The target is a DUF4352 domain-containing protein from Pseudonocardiaceae.

Target sequence: MDCTNDIESCAIKFTVDKIEVSPQCDQYGTKAASGRKTLVLHVSLTTGALSPDGEAAAPMIFNPYSLKGLGADGFVHDAQPGMCTSYETRLSNTILPNSRYTGTVEVEVPESVSSIAAAYSTGGPNRGWVWEIGG

Starting minibinder: VLRIRYELSGKGAEAILEIDDEYVTMEFKYNRKKGPYFSKRDRRKNLSPEKIRYFIEKFLRESENFLFFARNQ

Computed backbone of the complex, before any changes:
């Protein structure tokens, strides 16, 4: 994805490069509970000049608790943190201006989920992004 | 016994992670009328020391995400 975030004139740009579905867990990781599955989003994020609002918003976009799972069942499901893979590759929680970051975001969602949505609201125009899990 | 915790207030937050003789308990929460949750508890004897360390490290990192979320609600 190119500039998928119009907040602050694309001062925060990101792509979901890949979504791993139900990956093999790390040696000490935990598989998703029955009826659920693990998703690992591989995210690339770049920043330009950031206002204080932008600096506060950047780590919220892919926060596991801000993500939603969408399924063919017509329901929106909250995502929750996954325990399957190592957190060492995680996307940073500290996002500086004029910087580049890559990392993973891991969540656990119901099996029925077919896409993942990022819809962090800041009170501005409604902006949401959706990624198909198969694609 | 290891106990972290946290909290916040205004009817929401927490975080937790407690390890005692019988259980390893993670948690998180939030609330403000039943907003997010999460909880995981396993018997200590079912977990290797390495897996317990993995859970602690995972907790320390994920609780930051949780706190960012809870503060912005």
């Amino acid at each position: 994805m190119d500039c998928t975030n119009d907040i602050e004139s694309c001062a925060i740009k990101f792509t979901v490069d890949k979504i791993e579905v139900s990956p093999q867990c790390d040696q000490y990781g935990t598989k998703a509970a029955s009826g659920r599955k693990t998703l690992v989003l591989h995210v690339s994020l770049t920043t330009g000049a950031l206002s204080p609002d932008g600096e506060a918003a950047a780590p919220m976009i892919f926060n596991p608790y801000s993500l939603k799972g969408l399924g063919a069942d017509g329901f929106v499901h909250d995502a929750q943190p996954g325990m399957c893979t190592s957190y060492e590759t995680r996307l940073s929680n500290t996002i500086l201006p004029n910087s580049r970051y890559t990392g993973t975001v891991e969540v656990e969602v119901p099996e029925s989920v077919s896409s993942i949505a990022a819809a962090y609201s800041t009170g501005g125009p409604n902006r949401g992004w959706v990624w198909e899990i198969g694609g | 016994v290891l106990r972290i915790r946290y909290e916040l207030s205004g009817k929401g937050a927490e975080a937790i992670l407690e390890i005692d003789d019988e259980y390893v308990t993670m948690e998180f929460k939030y609330n403000r009328k039943k907003g997010p949750y999460f909880s995981k508890r396993d018997r200590r004897k079912n977990l290797s020391p390495e897996k317990i360390r993995y859970f602690i490290e995972k907790f320390l990192r994920e609780s930051e995400n949780f706190l960012f979320f809870a503060r912005n609600q």

All structures and binding effects here come from modelling, and none has been tested by experiment.

## F68I/F69V

Near the end of the binder's helix, Phe68 grazed the target's Met60, Asn63 and Asn93, while Phe69 lay against its Tyr65. The pair of edits was predicted to diminish binding, so the starting design remained the baseline. The mutant could not be placed reliably on the target. Smaller, β-branched side chains may have covered less surface and suited the helix poorly.

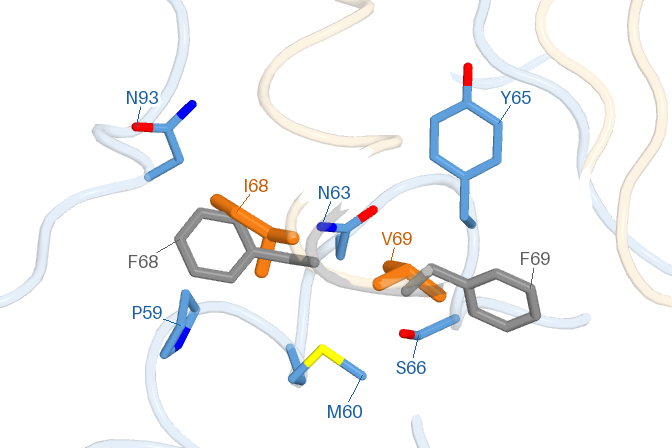
F68I/F69V near the target's Met60, Tyr65 and Asn93, with old side chains gray, new ones orange and target residues blue. Only one of the repeated predictions is pictured each time, with dashes for its possible hydrogen bonds; the discussion ignores those that don't recur across predictions.

## K58H/R61F

In mid-helix, the binder's Lys58 hydrogen-bonded to the target backbone at Gly82 and Thr85, touched Met83 and Tyr87, and formed a salt bridge with Glu106. Binder Arg61 rested on that same Tyr87. The modelled interaction got stronger, making this the baseline. His58 gave up the salt bridge but fitted against the target's Met83, Ser86 and Tyr87, with backbone hydrogen bonds to Thr85 and Tyr87. Phe61 reached the target's Arg90 and Asn93. Compact rings may suit these loops better than flexible cations, though neither edit was tried alone.

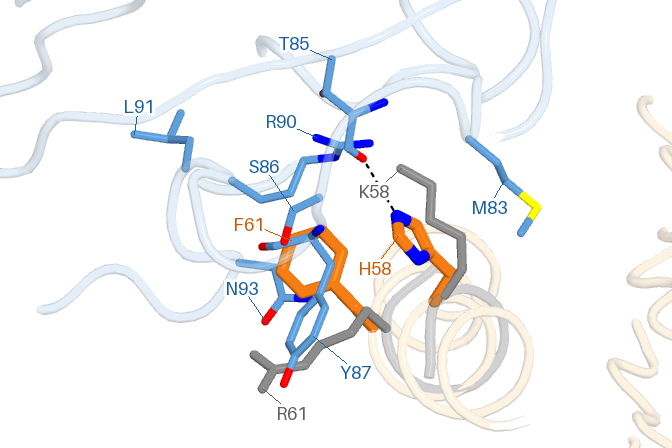
K58H/R61F with the target's Met83, Tyr87, Arg90 and Asn93.

## F38M

Phe38, on the binder's fourth strand, touched the target's Pro81. The predicted effect was negative, and no dependable binding mode emerged. A flat ring probably sits against proline better than a flexible methionine does.

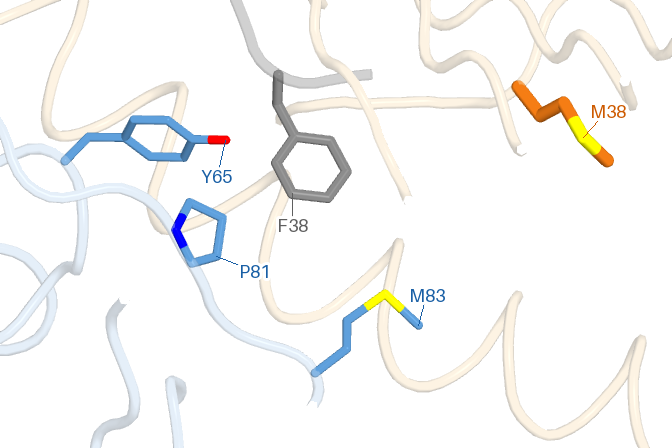
F38M, overlaid on the earlier design's pose, near the target's Tyr65, Pro81 and Met83.

## F68K

The binder's Phe68 now leaned on the target's Pro59. Lysine left the modelled interaction essentially unchanged and was not kept. It traded the proline contact for a hydrogen bond to the backbone of the target's Asn93, and the two may have roughly cancelled.

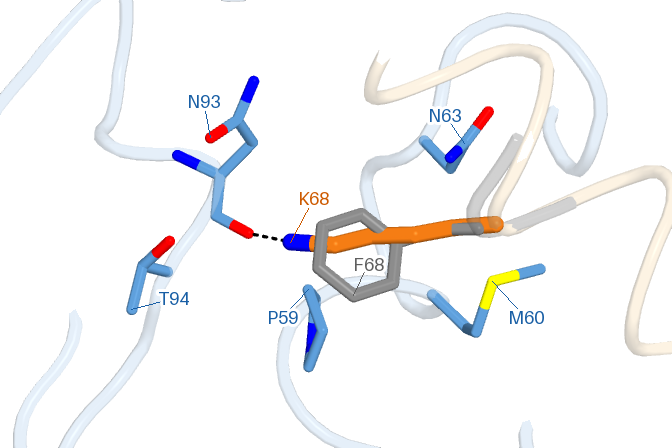
F68K beside the target's Pro59 and Asn93.

## F38Y/Y54F

Binder Phe38 touched the target's Pro81. On the helix, Tyr54 lay among the target's Asp26, Tyr28, Gly29, Met83 and Ser86, hydrogen-bonding to the backbone from Met83 to Thr85. These edits were predicted to boost binding, and both were carried forward. Tyr38 spread across the target's Tyr65, Gln80 and Pro81. Phe54 lost the hydrogen bonds but added close contact with the target's Thr85 and Tyr87, suggesting that the ring mattered more there than the hydroxyl.

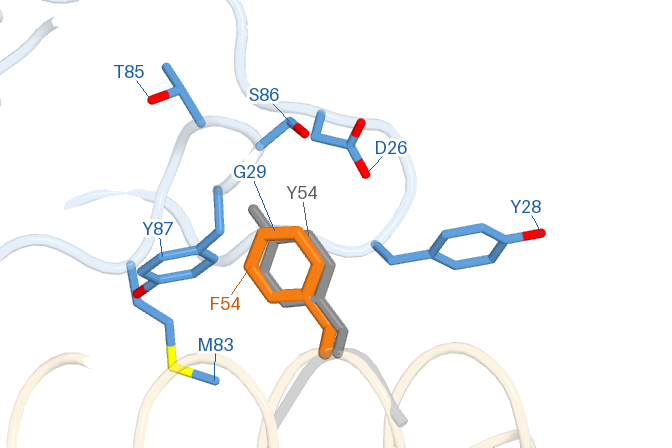
Y54F among the target's Asp26, Tyr28, Met83 and Tyr87.

## F54M/F68Y/F69Q

The binder's Phe54 bridged the target's Tyr28 and Met83 loops, Phe68 met its Pro59, and Phe69 covered its Met60 and Tyr65. With all three replaced, the modelled interaction got weaker. Tyr68 gained a hydrogen bond to the backbone of the target's Ala56, and Gln69 kept the old partners. Met54, however, reached only the target's Tyr28, Gly29 and Thr85, making that lost coverage a plausible cause.

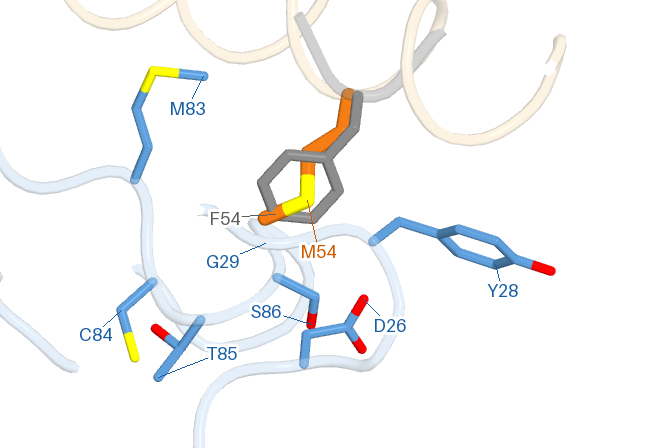
F54M with the target's Tyr28, Gly29, Met83 and Thr85.

## F54L/F69L

Leucine replaced both binder Phe54, between the target's Tyr28 and Met83 loops, and Phe69, over its Met60 and Tyr65. The predicted effect was strongly negative. The model gave no trustworthy complex, hinting that hydrophobicity could not substitute for a broad ring at one or both sites.

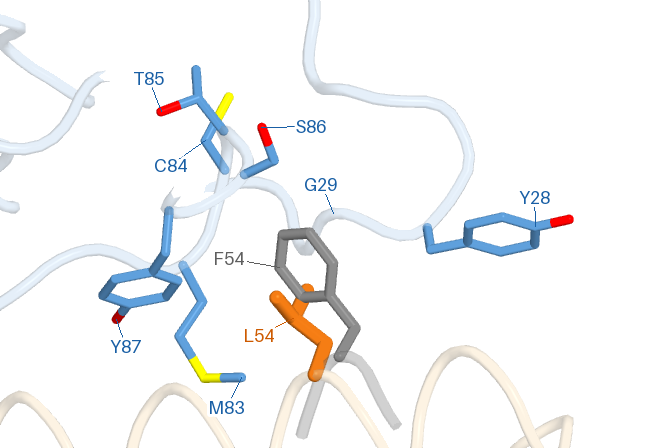
F54L near the target's Tyr28, Met83 and Tyr87.

## S48A

Ser48, in the loop before the binder's helix, only brushed the target's Tyr28. Alanine was predicted to diminish binding. It made no consistent target contact, and so small a change at the interface explains little. Serine may have capped the start of the helix, which alanine cannot do.

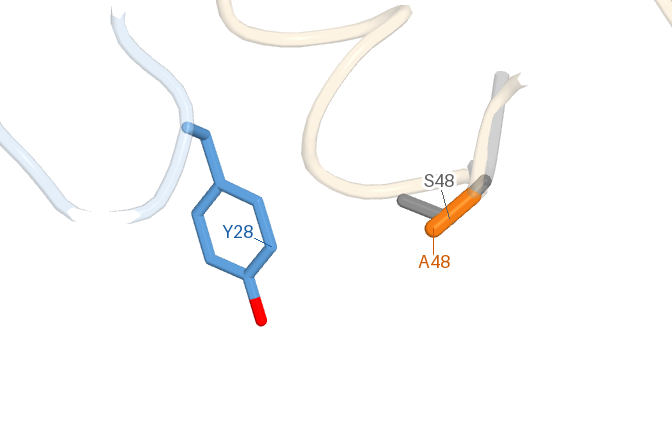
S48A near the target's Tyr28.

## F61H/N65Q

The binder's Phe61 lay over the target's Tyr87, Arg90 and Asn93. A turn later, Asn65 touched the target's Pro64 and hydrogen-bonded to its Asn63 and Asn93. This mutant's modelled interaction was weaker. His61 retained only a backbone hydrogen bond to the target's Asn93, while Gln65 touched that residue without bonding to it. Either loss could be responsible.

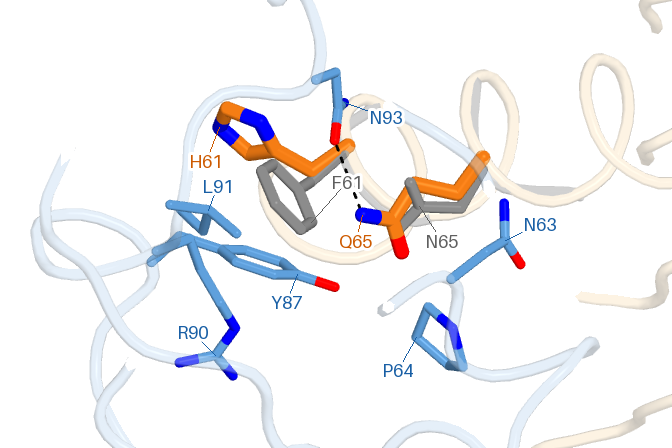
F61H/N65Q with the target's Asn63, Tyr87, Arg90 and Asn93.

## E50V/F61P

Binder Glu50, early in the helix, rested against the target's Tyr28, and Phe61 against its Tyr87, Arg90 and Asn93. Binding was predicted to diminish sharply, with no credible docked arrangement. Proline is the likelier culprit, since it both removes the aromatic ring and disrupts the hydrogen bonding of a helix.

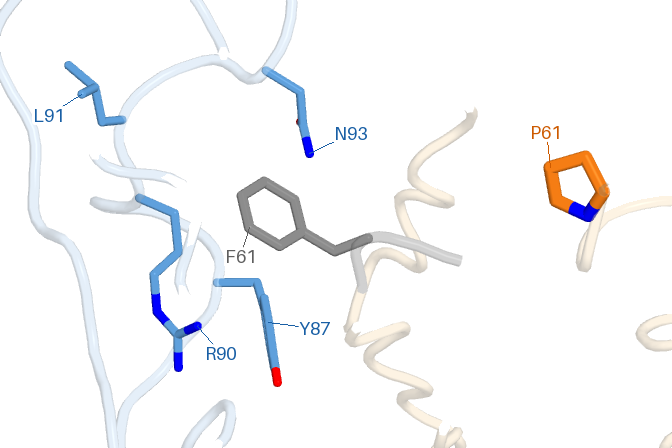
F61P, superimposed on the earlier design's pose, by the target's Tyr87, Arg90 and Asn93.

## E62S

On the binder's helix, Glu62 touched the target's Pro81 and formed a salt bridge with its Arg90. For serine, the predicted effect was negative. The proline contact survived, but the salt bridge went, and binder Tyr38 lost touch with the target's Tyr65 and Gln80. The missing charge pair probably contributed.

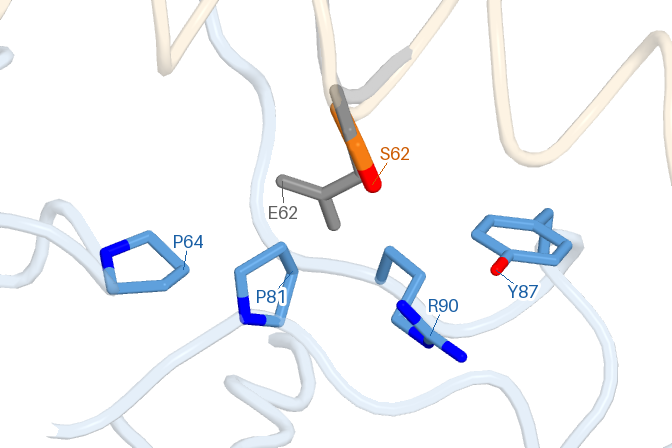
E62S with the target's Pro81 and Arg90.

## F68Q

Binder Phe68 still leaned on the target's Pro59. With glutamine the modelled interaction got stronger, and the mutant became the baseline. Gln68 kept the proline contact and also hydrogen-bonded to the backbone of the target's Asn93. Phenylalanine and lysine had each managed only one of these, which may explain the advantage.

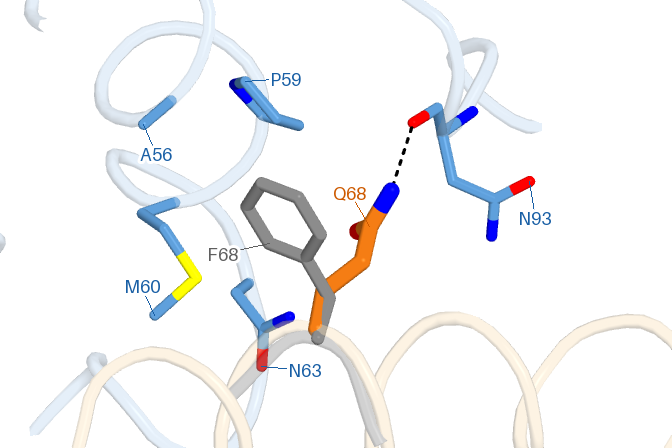
F68Q with the target's Pro59 and Asn93.

## E62Y

Tyrosine replaced the binder's Glu62, the partner of the target's Pro81 and Arg90. This edit was predicted to diminish binding. Tyr62 touched the target's Pro64, Pro81 and Gly82 and hydrogen-bonded to the Gly82 backbone. Like serine, though, it lost the salt bridge, and the extra surface apparently did not compensate.

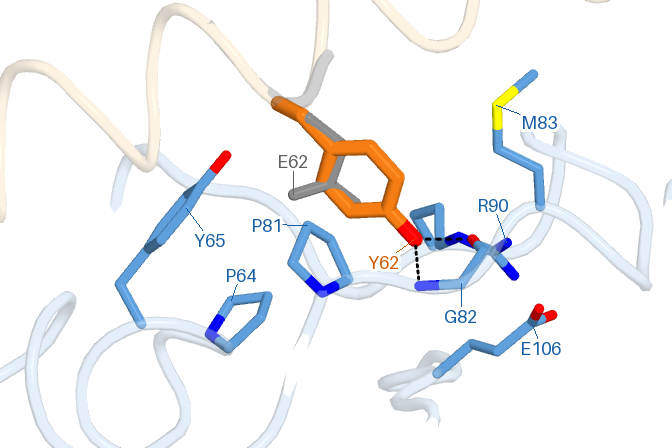
E62Y among the target's Pro64, Pro81, Gly82 and Arg90.

## Y37V/K40R

On the binder's fourth strand, Tyr37 touched the target's Tyr65, and Lys40 just reached its Glu108. The predicted effect was positive, so both edits joined the baseline. Val37 merely skimmed the target's Gln80. Arg40 formed a salt bridge with the target's Glu108, lay against its Met83 and hydrogen-bonded to its Pro81 backbone. Arginine's reach and broad charged head probably drove the gain, although it was not tried alone.

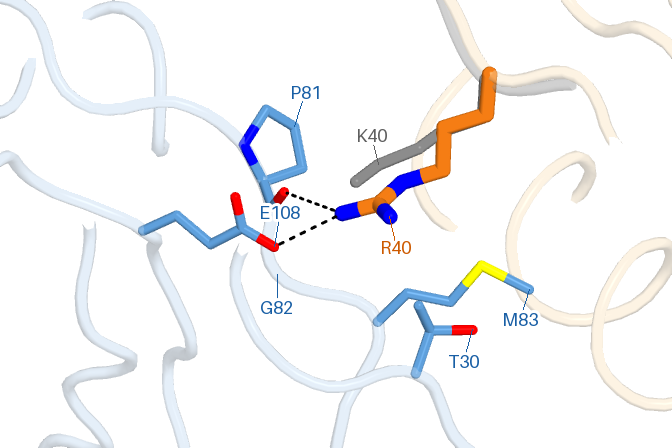
K40R with the target's Pro81, Met83 and Glu108.

## R40K/H58F

Binder Arg40 engaged the target's Pro81, Met83 and Glu108, while His58 touched its Met83 and hydrogen-bonded to its Tyr87. The modelled interaction became much weaker. Lys40 kept only glancing contacts, and Phe58 met the target's Gly82 and Met83 but lost Tyr87. A phenyl ring cannot replace histidine's hydrogen bond, which may have compounded the loss of arginine.

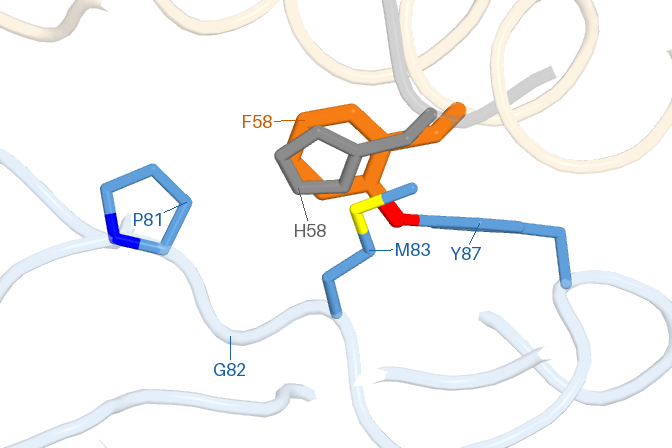
H58F near the target's Gly82, Met83 and Tyr87.

## F55V

Phe55, on the binder's helix, sat against the target's Met83. Valine was predicted to diminish binding. It still touched that methionine, but binder Arg40 and Phe54 no longer did. The larger ring may have helped organize its neighbours around Met83.

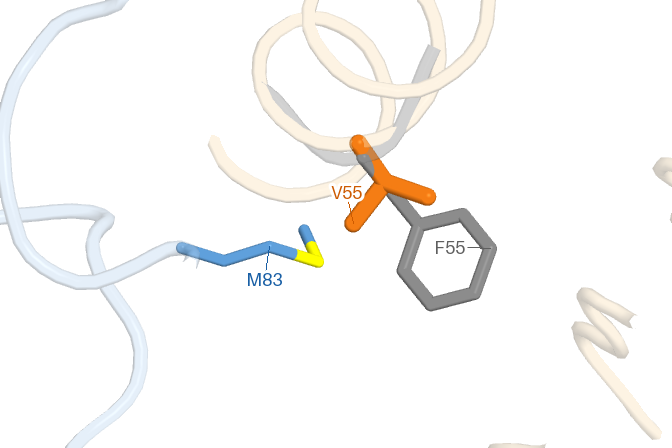
F55V beside the target's Met83.

## F28L/R40K

The binder's Phe28, on its third strand, had marginal contact with the target's Tyr65, while Arg40 engaged the target's Pro81, Met83 and Glu108. Together, the edits had a negative predicted effect. Leu28 settled against the target's Tyr65, but Lys40 barely reached its Glu108. This again suggested that arginine does something there that positive charge alone cannot.

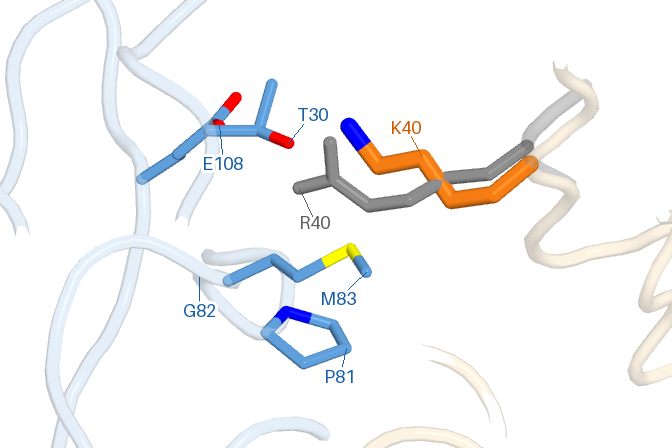
R40K with the target's Pro81, Met83 and Glu108.

## K51L/F55Y

Binder Lys51 hydrogen-bonded to the target's Thr30 and to the backbone of its Tyr28 and Gly29, while Phe55 touched the target's Met83. The modelled interaction weakened greatly. Leu51 still touched the target's Tyr28 but had no polar group for those bonds, and Tyr55 made no lasting target contact. Both losses could have mattered.

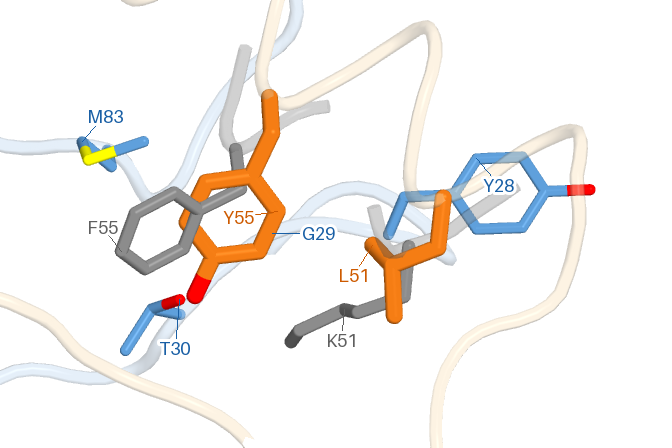
K51L/F55Y near the target's Tyr28, Gly29, Thr30 and Met83.

## M26I/E57K/F69W

Met26, on the binder's third strand, had no regular target contact. On the helix, Glu57 grazed the target's Tyr87, and Phe69 covered its Met60 and Tyr65. This combination was predicted to boost binding and was kept. Ile26 stayed clear of the target, while Lys57 lay against its Tyr87. Trp69 retained both partners and added a hydrogen bond to the backbone of the target's Tyr65, something its indole NH allows. Either helix edit could account for the gain.

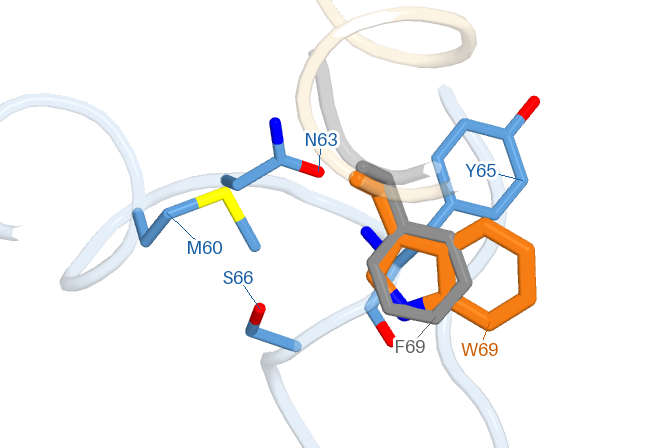
F69W with the target's Met60 and Tyr65.

## What the target wants

The best design was that last mutant, predicted to bind far better than the start. It carried M26I/Y37V/F38Y/K40R/Y54F/E57K/K58H/R61F/F68Q/F69W.

Final sequence: VLRIRYELSGKGAEAILEIDDEYVTIEFKYNRKKGPVYSRRDRRKNLSPEKIRFFIKHFLFESENFLQWARNQ

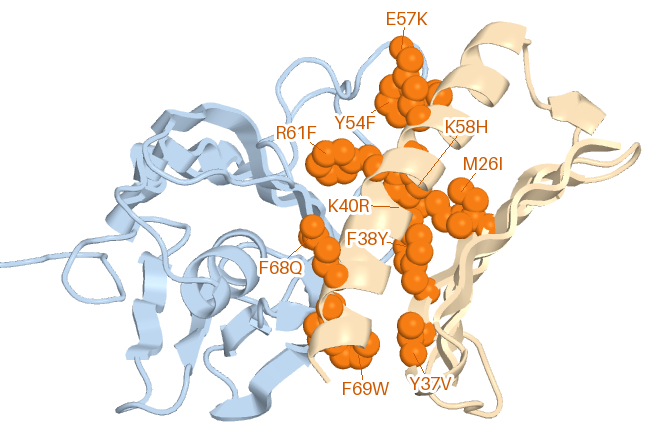
The whole final complex, with the target pale blue, the binder pale orange and the side chains that differ from the start as orange spheres.

The predictions favor a helix lying across the target's loops, supported by an adjacent strand. Aromatic binder residues carry much of the interface: Phe54 between the target's Tyr28 and Met83 loops, Phe55 on its Met83, Phe61 over its Tyr87, Arg90 and Asn93, Tyr38 on its Pro81, and Phe66 and Trp69 by its Tyr65.

Around these rings, the models favor specific polar partners. Binder Lys51 bonds to the target's Tyr28–Thr30 loop, His58 to its Tyr87, and Asn65 and Gln68 to its Asn93. Binder Arg40 and Glu62 pair with the target's Glu108 and Arg90, respectively.

The predictions argue against shrinking those rings to aliphatic side chains, putting proline in mid-helix, replacing Ser48 with alanine, or stripping the polar groups from binder positions 51, 58 and 62. Many of these preferences rest on combined edits, so the single changes at 38, 48, 55, 62 and 68 give the clearest evidence.